A minibinder against DinB

The binder covers a surface of the bacterial damage-inducible protein DinB made up of a helix, the charged loop that follows it, and a nearby strand ending in a glycine-rich turn. It is a three-helix minibinder of 91 residues and makes most of its contacts through its third helix. All structures and binding outcomes here come from computational prediction rather than measurement.

Target sequence: MTDREFLEQLVGYEVWANEQWLGTLGRFKDRARAEGVMRHIVGCYNGWLGLVAEWEGKPHEELDLEADMKDLLRRWRAVVQTRELDEVVEFTGGKGNKRRLAVRELVHHVLNHGSYHRGHLRGLAEAEGLADFPETDSLYYFIPRRSENLD

Starting binder: GKYKKAKTPEEQEEYIEELRKEYEELEEEFEKLNEDGLEELIEKVAELLDEVDGFLDFVEEMGADPEVIEQVKEVRKQVRILLNHLYALRP

The two are predicted to dock like this:
């Protein structure tokens, strides 16, 4: 399996994980806070895409969390499929400093950022005492999709 | 806003250049940004984007030259990419 093929699987994981948490948002007592975390996750897909694709992006405040999540991740899959993964891109970081990342590292950041903040959602769910909230650790995605585990 | 004064092609081209200068100044402000300035910069870039969106609506409604409309769209693209990037840099 090539690095591109694996990165595409990670985009598939990202969609799967987000769909479960989006489906859980209505169960939160503080739904606005949980939605804010999801908006930050989807906003990261939106905010980095303009640096690697010929596309303006979506208005951040008008993001449809489910539809735009799927569309933005489809566009990230296209970046994985078409860009030179070792190409270095330059950008200005949050403290004003020029930063450089390879395309593959930026893809990893965008996807790993989602897992980082879904951990925050898990913390919010635990603090509210929600039962049966999603388990989106990545092994739960890969185990049932590996033929050796099918009986 | 100020775009309402840009009624001739010359005035529109002058206003486009003003908007480009504002964008460049905000980019320079970004490059000098410290930890505490991100939210203030987001507000400034969002204000510029609102002005550019208003200008685009204005020139489209008055039937400005296609070249003018395309230049305004280019400025909007630059400003939106910057704003979206700033949102992605939030902790």
């Amino acid at each position: 399996m090539t690095d591109r093929e694996f990165l595409e699987q990670l985009v598939g994981y990202e969609v799967w994980a987000n769909e479960q948490w989006l489906g859980t948002l209505g169960r939160f007592k503080d739904r606005a806070r949980a939605e804010g975390v999801m908006r930050h996750i989807v906003g990261c897909y939106n905010g980095w895409l303009g640096l690697v694709a010929e596309w303006e992006g979506k208005p951040h405040e008008e993001l449809d969390l489910e539809a735009d999540m799927k569309d933005l991740l489809r566009r990230w899959r296209a970046v994985v499929q078409t860009r030179e993964l070792d190409e270095v891109v330059e950008f200005t970081g949050g403290k004003g400093n020029k930063r450089r990342l390879a395309v593959r590292e930026l893809v990893h950041h965008v996807l790993n950022h989602g897992s980082y903040h879904r951990g925050h959602l898990r913390g919010l769910a635990e603090a509210e005492g929600l039962a049966d909230f999603p388990e989106t650790d990545s092994l739960y995605y890969f185990i049932p999709r590996r033929s050796e585990n099918l009986d | 806003g100020k775009y309402k004064k840009a009624k001739t092609p010359e005035e529109q081209e002058e206003y486009i250049e003003e908007l480009r200068k504002e964008y460049e100044e905000l980019e320079e402000e970004f490059e000098k940004l410290n930890e505490d300035g991100l939210e203030e910069l987001i507000e400034k870039v969002a204000e510029l984007l609102d002005e550019v969106d208003g200008f685009l609506d204005f020139v489209e409604e008055m039937g400005a030259d296609p070249e003018v409309i395309e230049q305004v769209k280019e400025v909007r693209k630059q400003v939106r990419i910057l704003l979206n990037h700033l949102y992605a840099l939030r902790p």

Each mutant is built on and compared with the working design, the best so far. Edited residues belong to the binder, and their contact partners to the target.

The first mutant has lysine in place of Arg80, a third-helix residue that lies against target Glu56 and forms a salt bridge with it. Predicted affinity decreases sharply, and no reliable binding pose emerges. Since lysine keeps the charge, arginine's reach and broad guanidinium group probably matter.

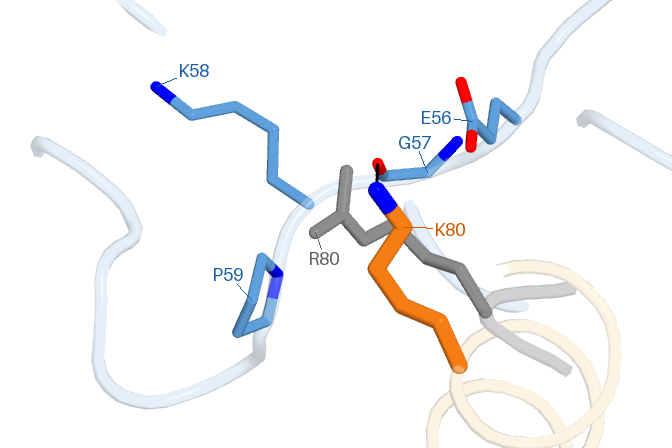
Lysine in place of Arg80 near target Glu56 to Pro59, with the old side chain gray, the new one orange and target residues blue. In every panel, a dashed line is a polar contact in that particular model; some don't hold up in repeat predictions, and the text doesn't count them.

Next comes lysine in place of Glu31, which pairs with target Lys98 from the first helix. This is predicted to be deleterious. The new lysine only grazes Thr92 and Gly96, and the lost charge pair is the likely cost.

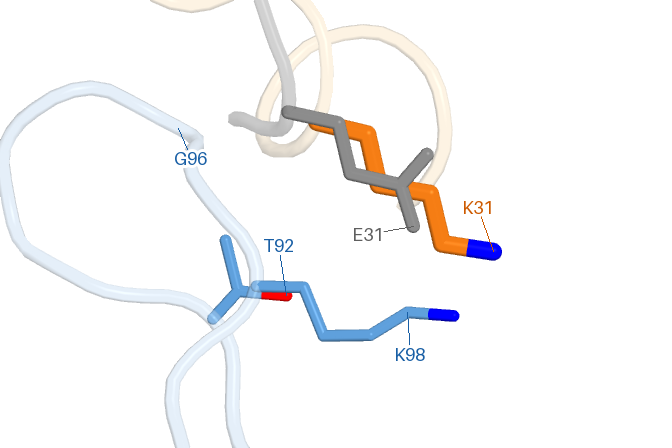
Lysine in place of Glu31, with target Thr92, Gly96 and Lys98.

On the third helix, phenylalanine goes in place of His85, which rests against target Trp48, Leu51 and Phe91. The mutant is predicted to bind more tightly and becomes the working design. Phenylalanine meets the same residues, and its nonpolar ring presumably suits this hydrophobic patch better than a polar imidazole.

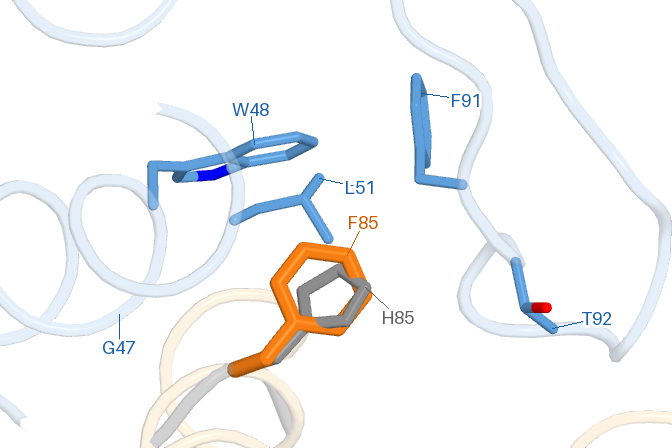
Phenylalanine in place of His85, with target Trp48, Leu51 and Phe91.

Histidine in place of Phe85, on that patch, is now combined with methionine in place of Glu13 and glutamate in place of Asp53, neither in steady contact with DinB. The result is a much poorer predicted binder. His85 hydrogen-bonds to the Thr92 backbone but loses Leu51, while the other two still make no lasting contact. The reversion probably contributes, though it may not explain the whole drop.

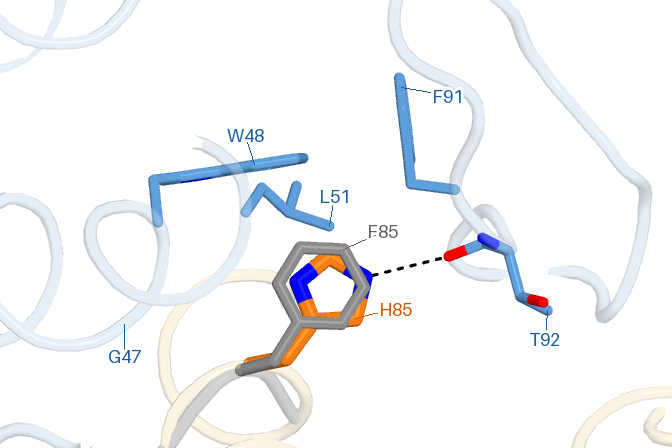
Histidine in place of Phe85, with target Trp48, Leu51, Phe91 and Thr92.

Another mutant has phenylalanine in place of Asn84, aspartate in place of Leu89 and methionine in place of Arg90. The original residues, respectively, hydrogen-bond to the Lys58 backbone, lie on Gly94 and brush His40. The set is predicted to be severely damaging and gives no dependable pose. A lost hydrogen bond or a charge at a packing position could be responsible.

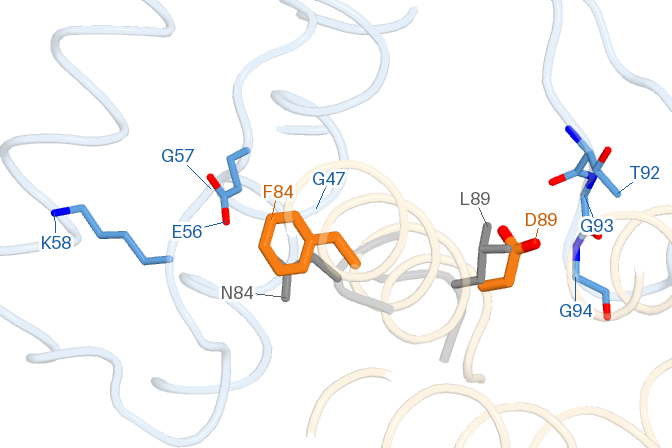
Phenylalanine in place of Asn84 and aspartate in place of Leu89, laid onto the earlier pose near target Lys58 and Gly94.

Glutamine in place of Glu31 comes with arginine in place of Lys77 and lysine in place of Tyr87. Glu31 pairs with target Lys98, Lys77 touches Glu56 and the Glu54 backbone, and Tyr87 leans on His60. Predicted affinity decreases. Arg77 and Lys87 gain salt bridges to Glu54 and Glu61, but these apparently fail to offset losing the Lys98 pair, the aromatic ring, or both.

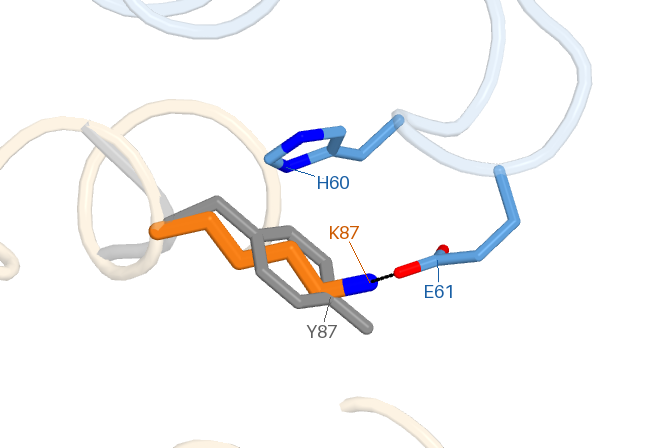
Lysine in place of Tyr87, with target His60 and Glu61.

Valine in place of Leu89 shortens the side chain lying on target Gly94. This mutant is predicted to bind more weakly. Valine still reaches Gly94, so the contacts do not explain the loss; its lower helix propensity might.

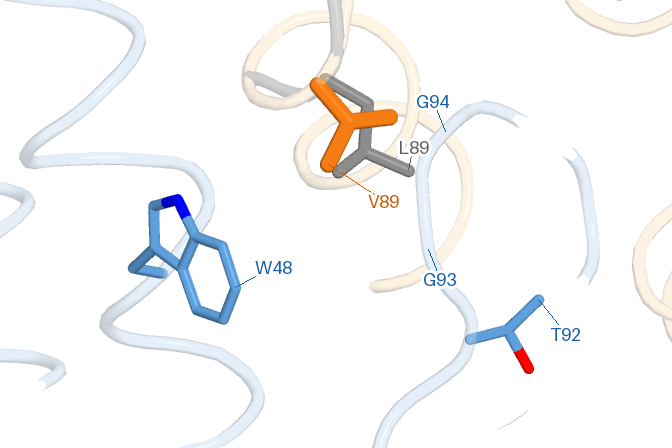
Valine in place of Leu89, with target Trp48, Gly93 and Gly94.

Leucine in place of Phe85 offers an aliphatic side chain where the ring meets target Trp48, Leu51 and Phe91. The edit is predicted to be deleterious. Leucine retains only Trp48, suggesting that hydrophobicity is insufficient without a ring to span the patch.

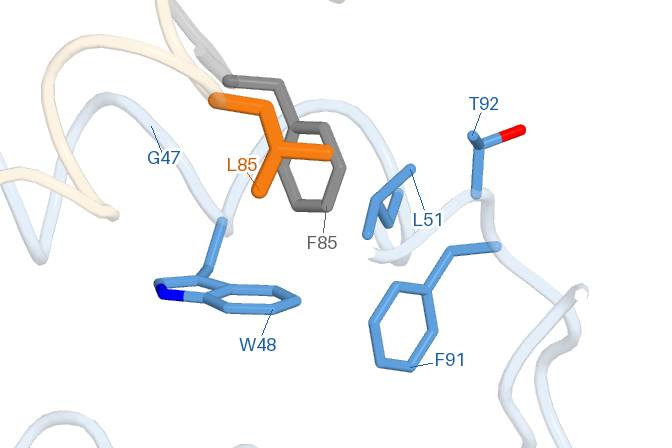
Leucine in place of Phe85, with target Trp48, Leu51 and Phe91.

Aspartate in place of Lys77 reverses a charge that touches target Glu54 and Glu56. Predicted affinity decreases steeply, and the binder cannot be placed with confidence. Repulsion from the two glutamates is the natural reading.

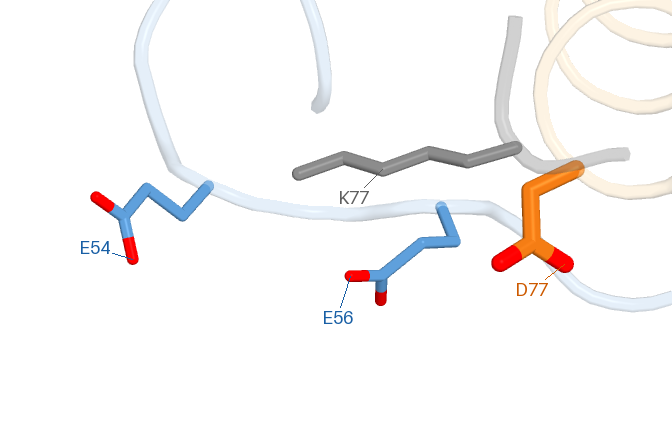
Aspartate in place of Lys77, with target Glu54 and Glu56.

Arginine is then tried in place of Phe85, the ring against target Trp48, Leu51 and Phe91. The mutant is a far poorer predicted binder. Arginine keeps Trp48 and hydrogen-bonds to the Gly47 backbone, but gives up the other two partners, and its charge is probably costly in such nonpolar surroundings.

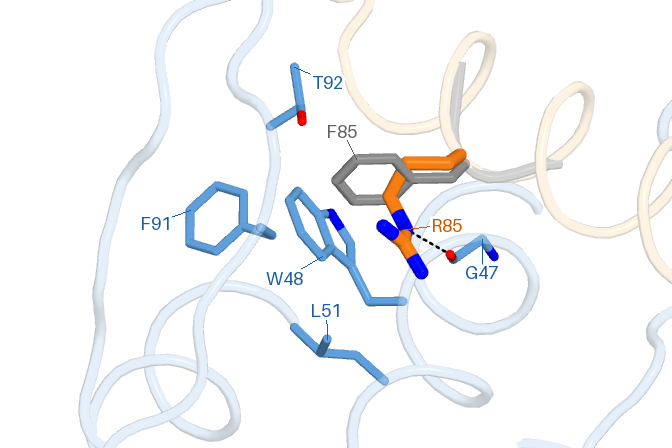
Arginine in place of Phe85, with target Gly47, Trp48, Leu51 and Phe91.

The next mutant carries arginine in place of Glu31, glutamine in place of Tyr87 and asparagine in place of Arg90, whose respective partners are Lys98, His60 and, faintly, His40. It is predicted to bind more weakly. The histidine contacts persist, but the Lys98 salt bridge goes. That echoes the earlier lysine at binder position 31, although the edits cannot be separated here.

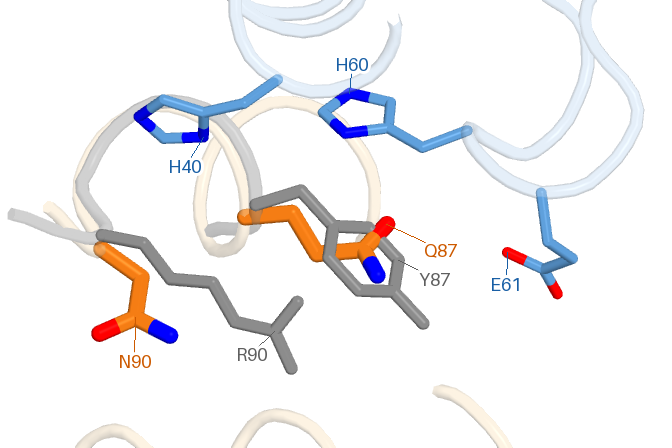
Glutamine in place of Tyr87 and asparagine in place of Arg90, with target His40, His60 and Glu61.

Histidine in place of Lys77, valine in place of Ile81 and arginine in place of Asn84 arrive together. Lys77 touches Glu54 and Glu56, Ile81 sits against Gly50, Trp55 and Glu56, and Asn84 bonds to the Lys58 backbone. The combination is predicted to be highly damaging and yields no trustworthy pose. Any of the three could upset the fit to the charged loop.

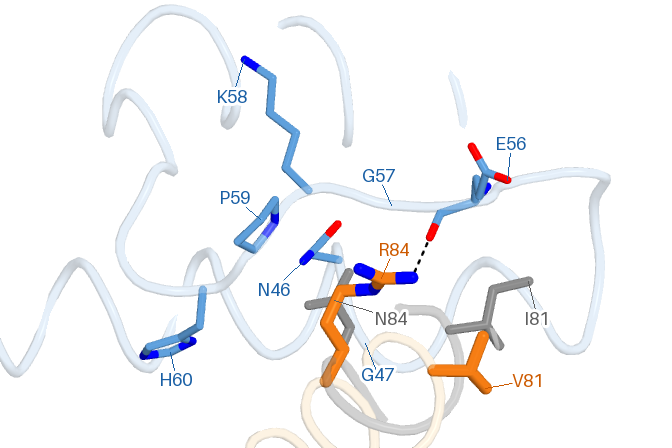
Arginine in place of Asn84 and valine in place of Ile81, with target Asn46, Gly47 and Glu56 to His60.

Valine in place of Arg76 changes another salt-bridge partner of target Glu56. The mutant is predicted to bind much more weakly. Valine makes no stable contact, and although binder Lys77 now pairs with Glu56, it seems unable to substitute for the arginine.

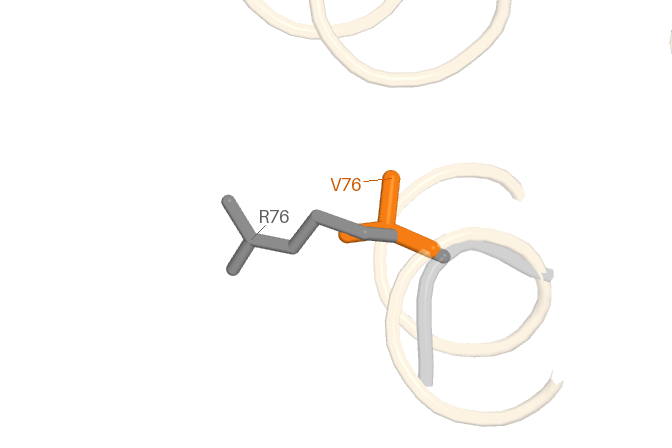
Valine in place of Arg76, with the old binder laid onto the new pose and no target residue close enough to draw.

On the first helix, histidine goes in place of Phe30, which rests on target Thr92. Predicted affinity increases, and His30 joins Phe85 in the working design. Histidine preserves the packing and adds hydrogen bonds to the Thr92 and Gly93 backbone. A polar ring probably helps here because it faces available main-chain groups.

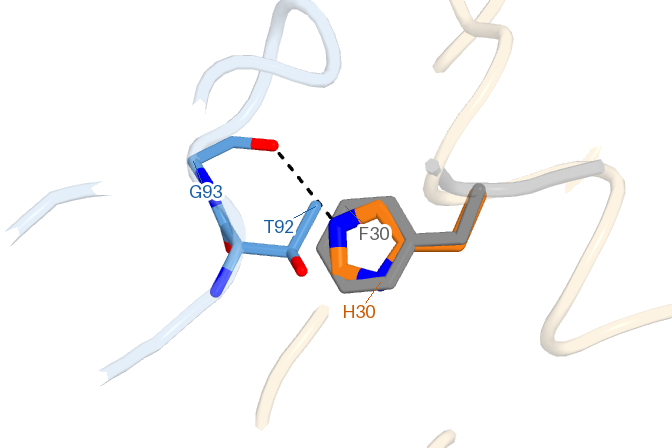
Histidine in place of Phe30, with target Thr92 and Gly93.

Glutamate in place of Leu38 alters a second-helix residue that only skims target Gly94. This is predicted to be deleterious. The glutamate finds no steady partner, binder His30 loses its bond to Thr92, and binder Glu35 no longer lies against Lys95. The leucine may therefore help position its neighbors.

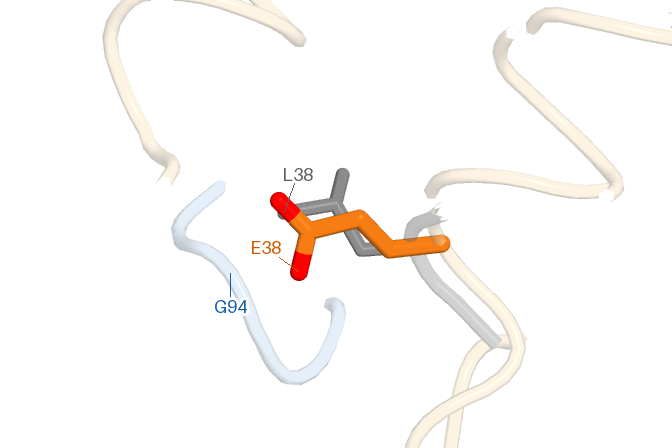
Glutamate in place of Leu38, with target Gly94.

Lysine in place of Glu31 is now joined by glycine in place of Asn34 and lysine in place of Asp50. Glu31 pairs with target Lys98, Asn34 lightly touches Gly94 and Lys95, and Asp50 has no steady contact. The mutant is a better predicted binder, and all three edits are carried forward. Gly34 makes a main-chain hydrogen bond with the Lys95 backbone, Lys31 grazes Thr92 and Gly96, and Lys50 remains without a partner. Glycine's flexibility may let the binder loop settle against the target turn, but no mutant isolates it, and Lys31 alone was unfavorable in the starting design.

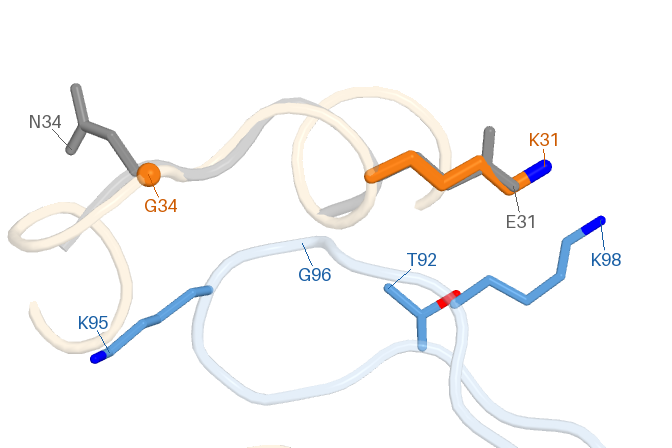
Lysine in place of Glu31 and glycine in place of Asn34, with target Thr92, Lys95, Gly96 and Lys98.

Serine goes in place of Asn84, which by now hydrogen-bonds to the backbone of target Gly57, Lys58 and His60. Predicted affinity decreases greatly. Serine makes only glancing contacts, probably being too short to replace the amide, and the salt bridge from binder Arg76 to Glu56 also disappears.

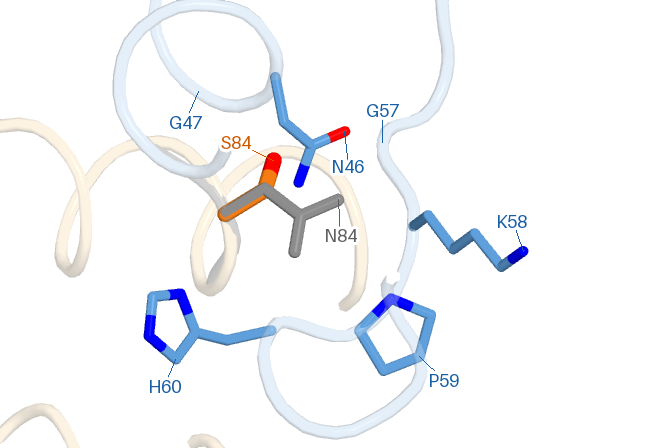
Serine in place of Asn84, with target Asn46, Gly47 and Gly57 to His60.

The best design overall therefore differs from the start by His30, Lys31, Gly34, Lys50 and Phe85. It is a far better predicted binder than the starting design, with a confidently modelled interface.

Final binder: GKYKKAKTPEEQEEYIEELRKEYEELEEEHKKLGEDGLEELIEKVAELLKEVDGFLDFVEEMGADPEVIEQVKEVRKQVRILLNFLYALRP

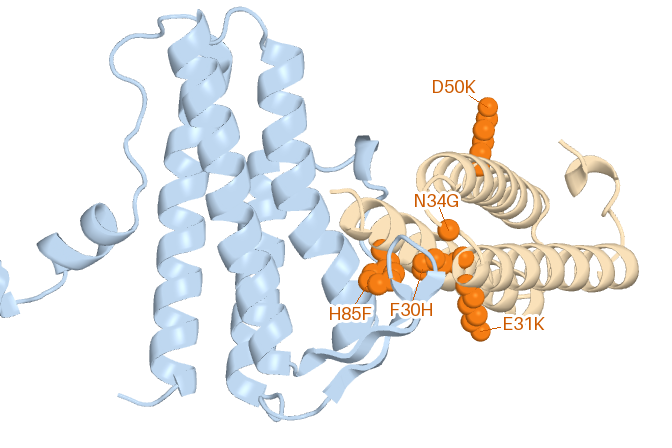
The whole final complex, with the target pale blue, the binder pale orange and side chains that differ from the start as orange spheres.

The predictions favor a third helix that presents positive charge to target Glu54 and Glu56, through arginines at binder positions 76 and 80 and lysine at 77. The same helix needs the amide of Asn84 for the target loop's backbone, and Phe85 for the hydrophobic patch around Trp48 and Phe91. Leucine is preferred to valine at 89. Binder Ile81 and Tyr87 add packing, though they were only changed alongside other residues. At the target's strand and turn, the predictions favor backbone hydrogen bonds from His30 and possibly Gly34, with Leu38 retained nearby.

They argue against an acid at binder position 77 or 38, lysine at 80, short side chains at 76 or 84, and polar, charged or aliphatic replacements for Phe85. A new salt bridge or hydrogen bond should not be assumed to compensate for the contacts it displaces.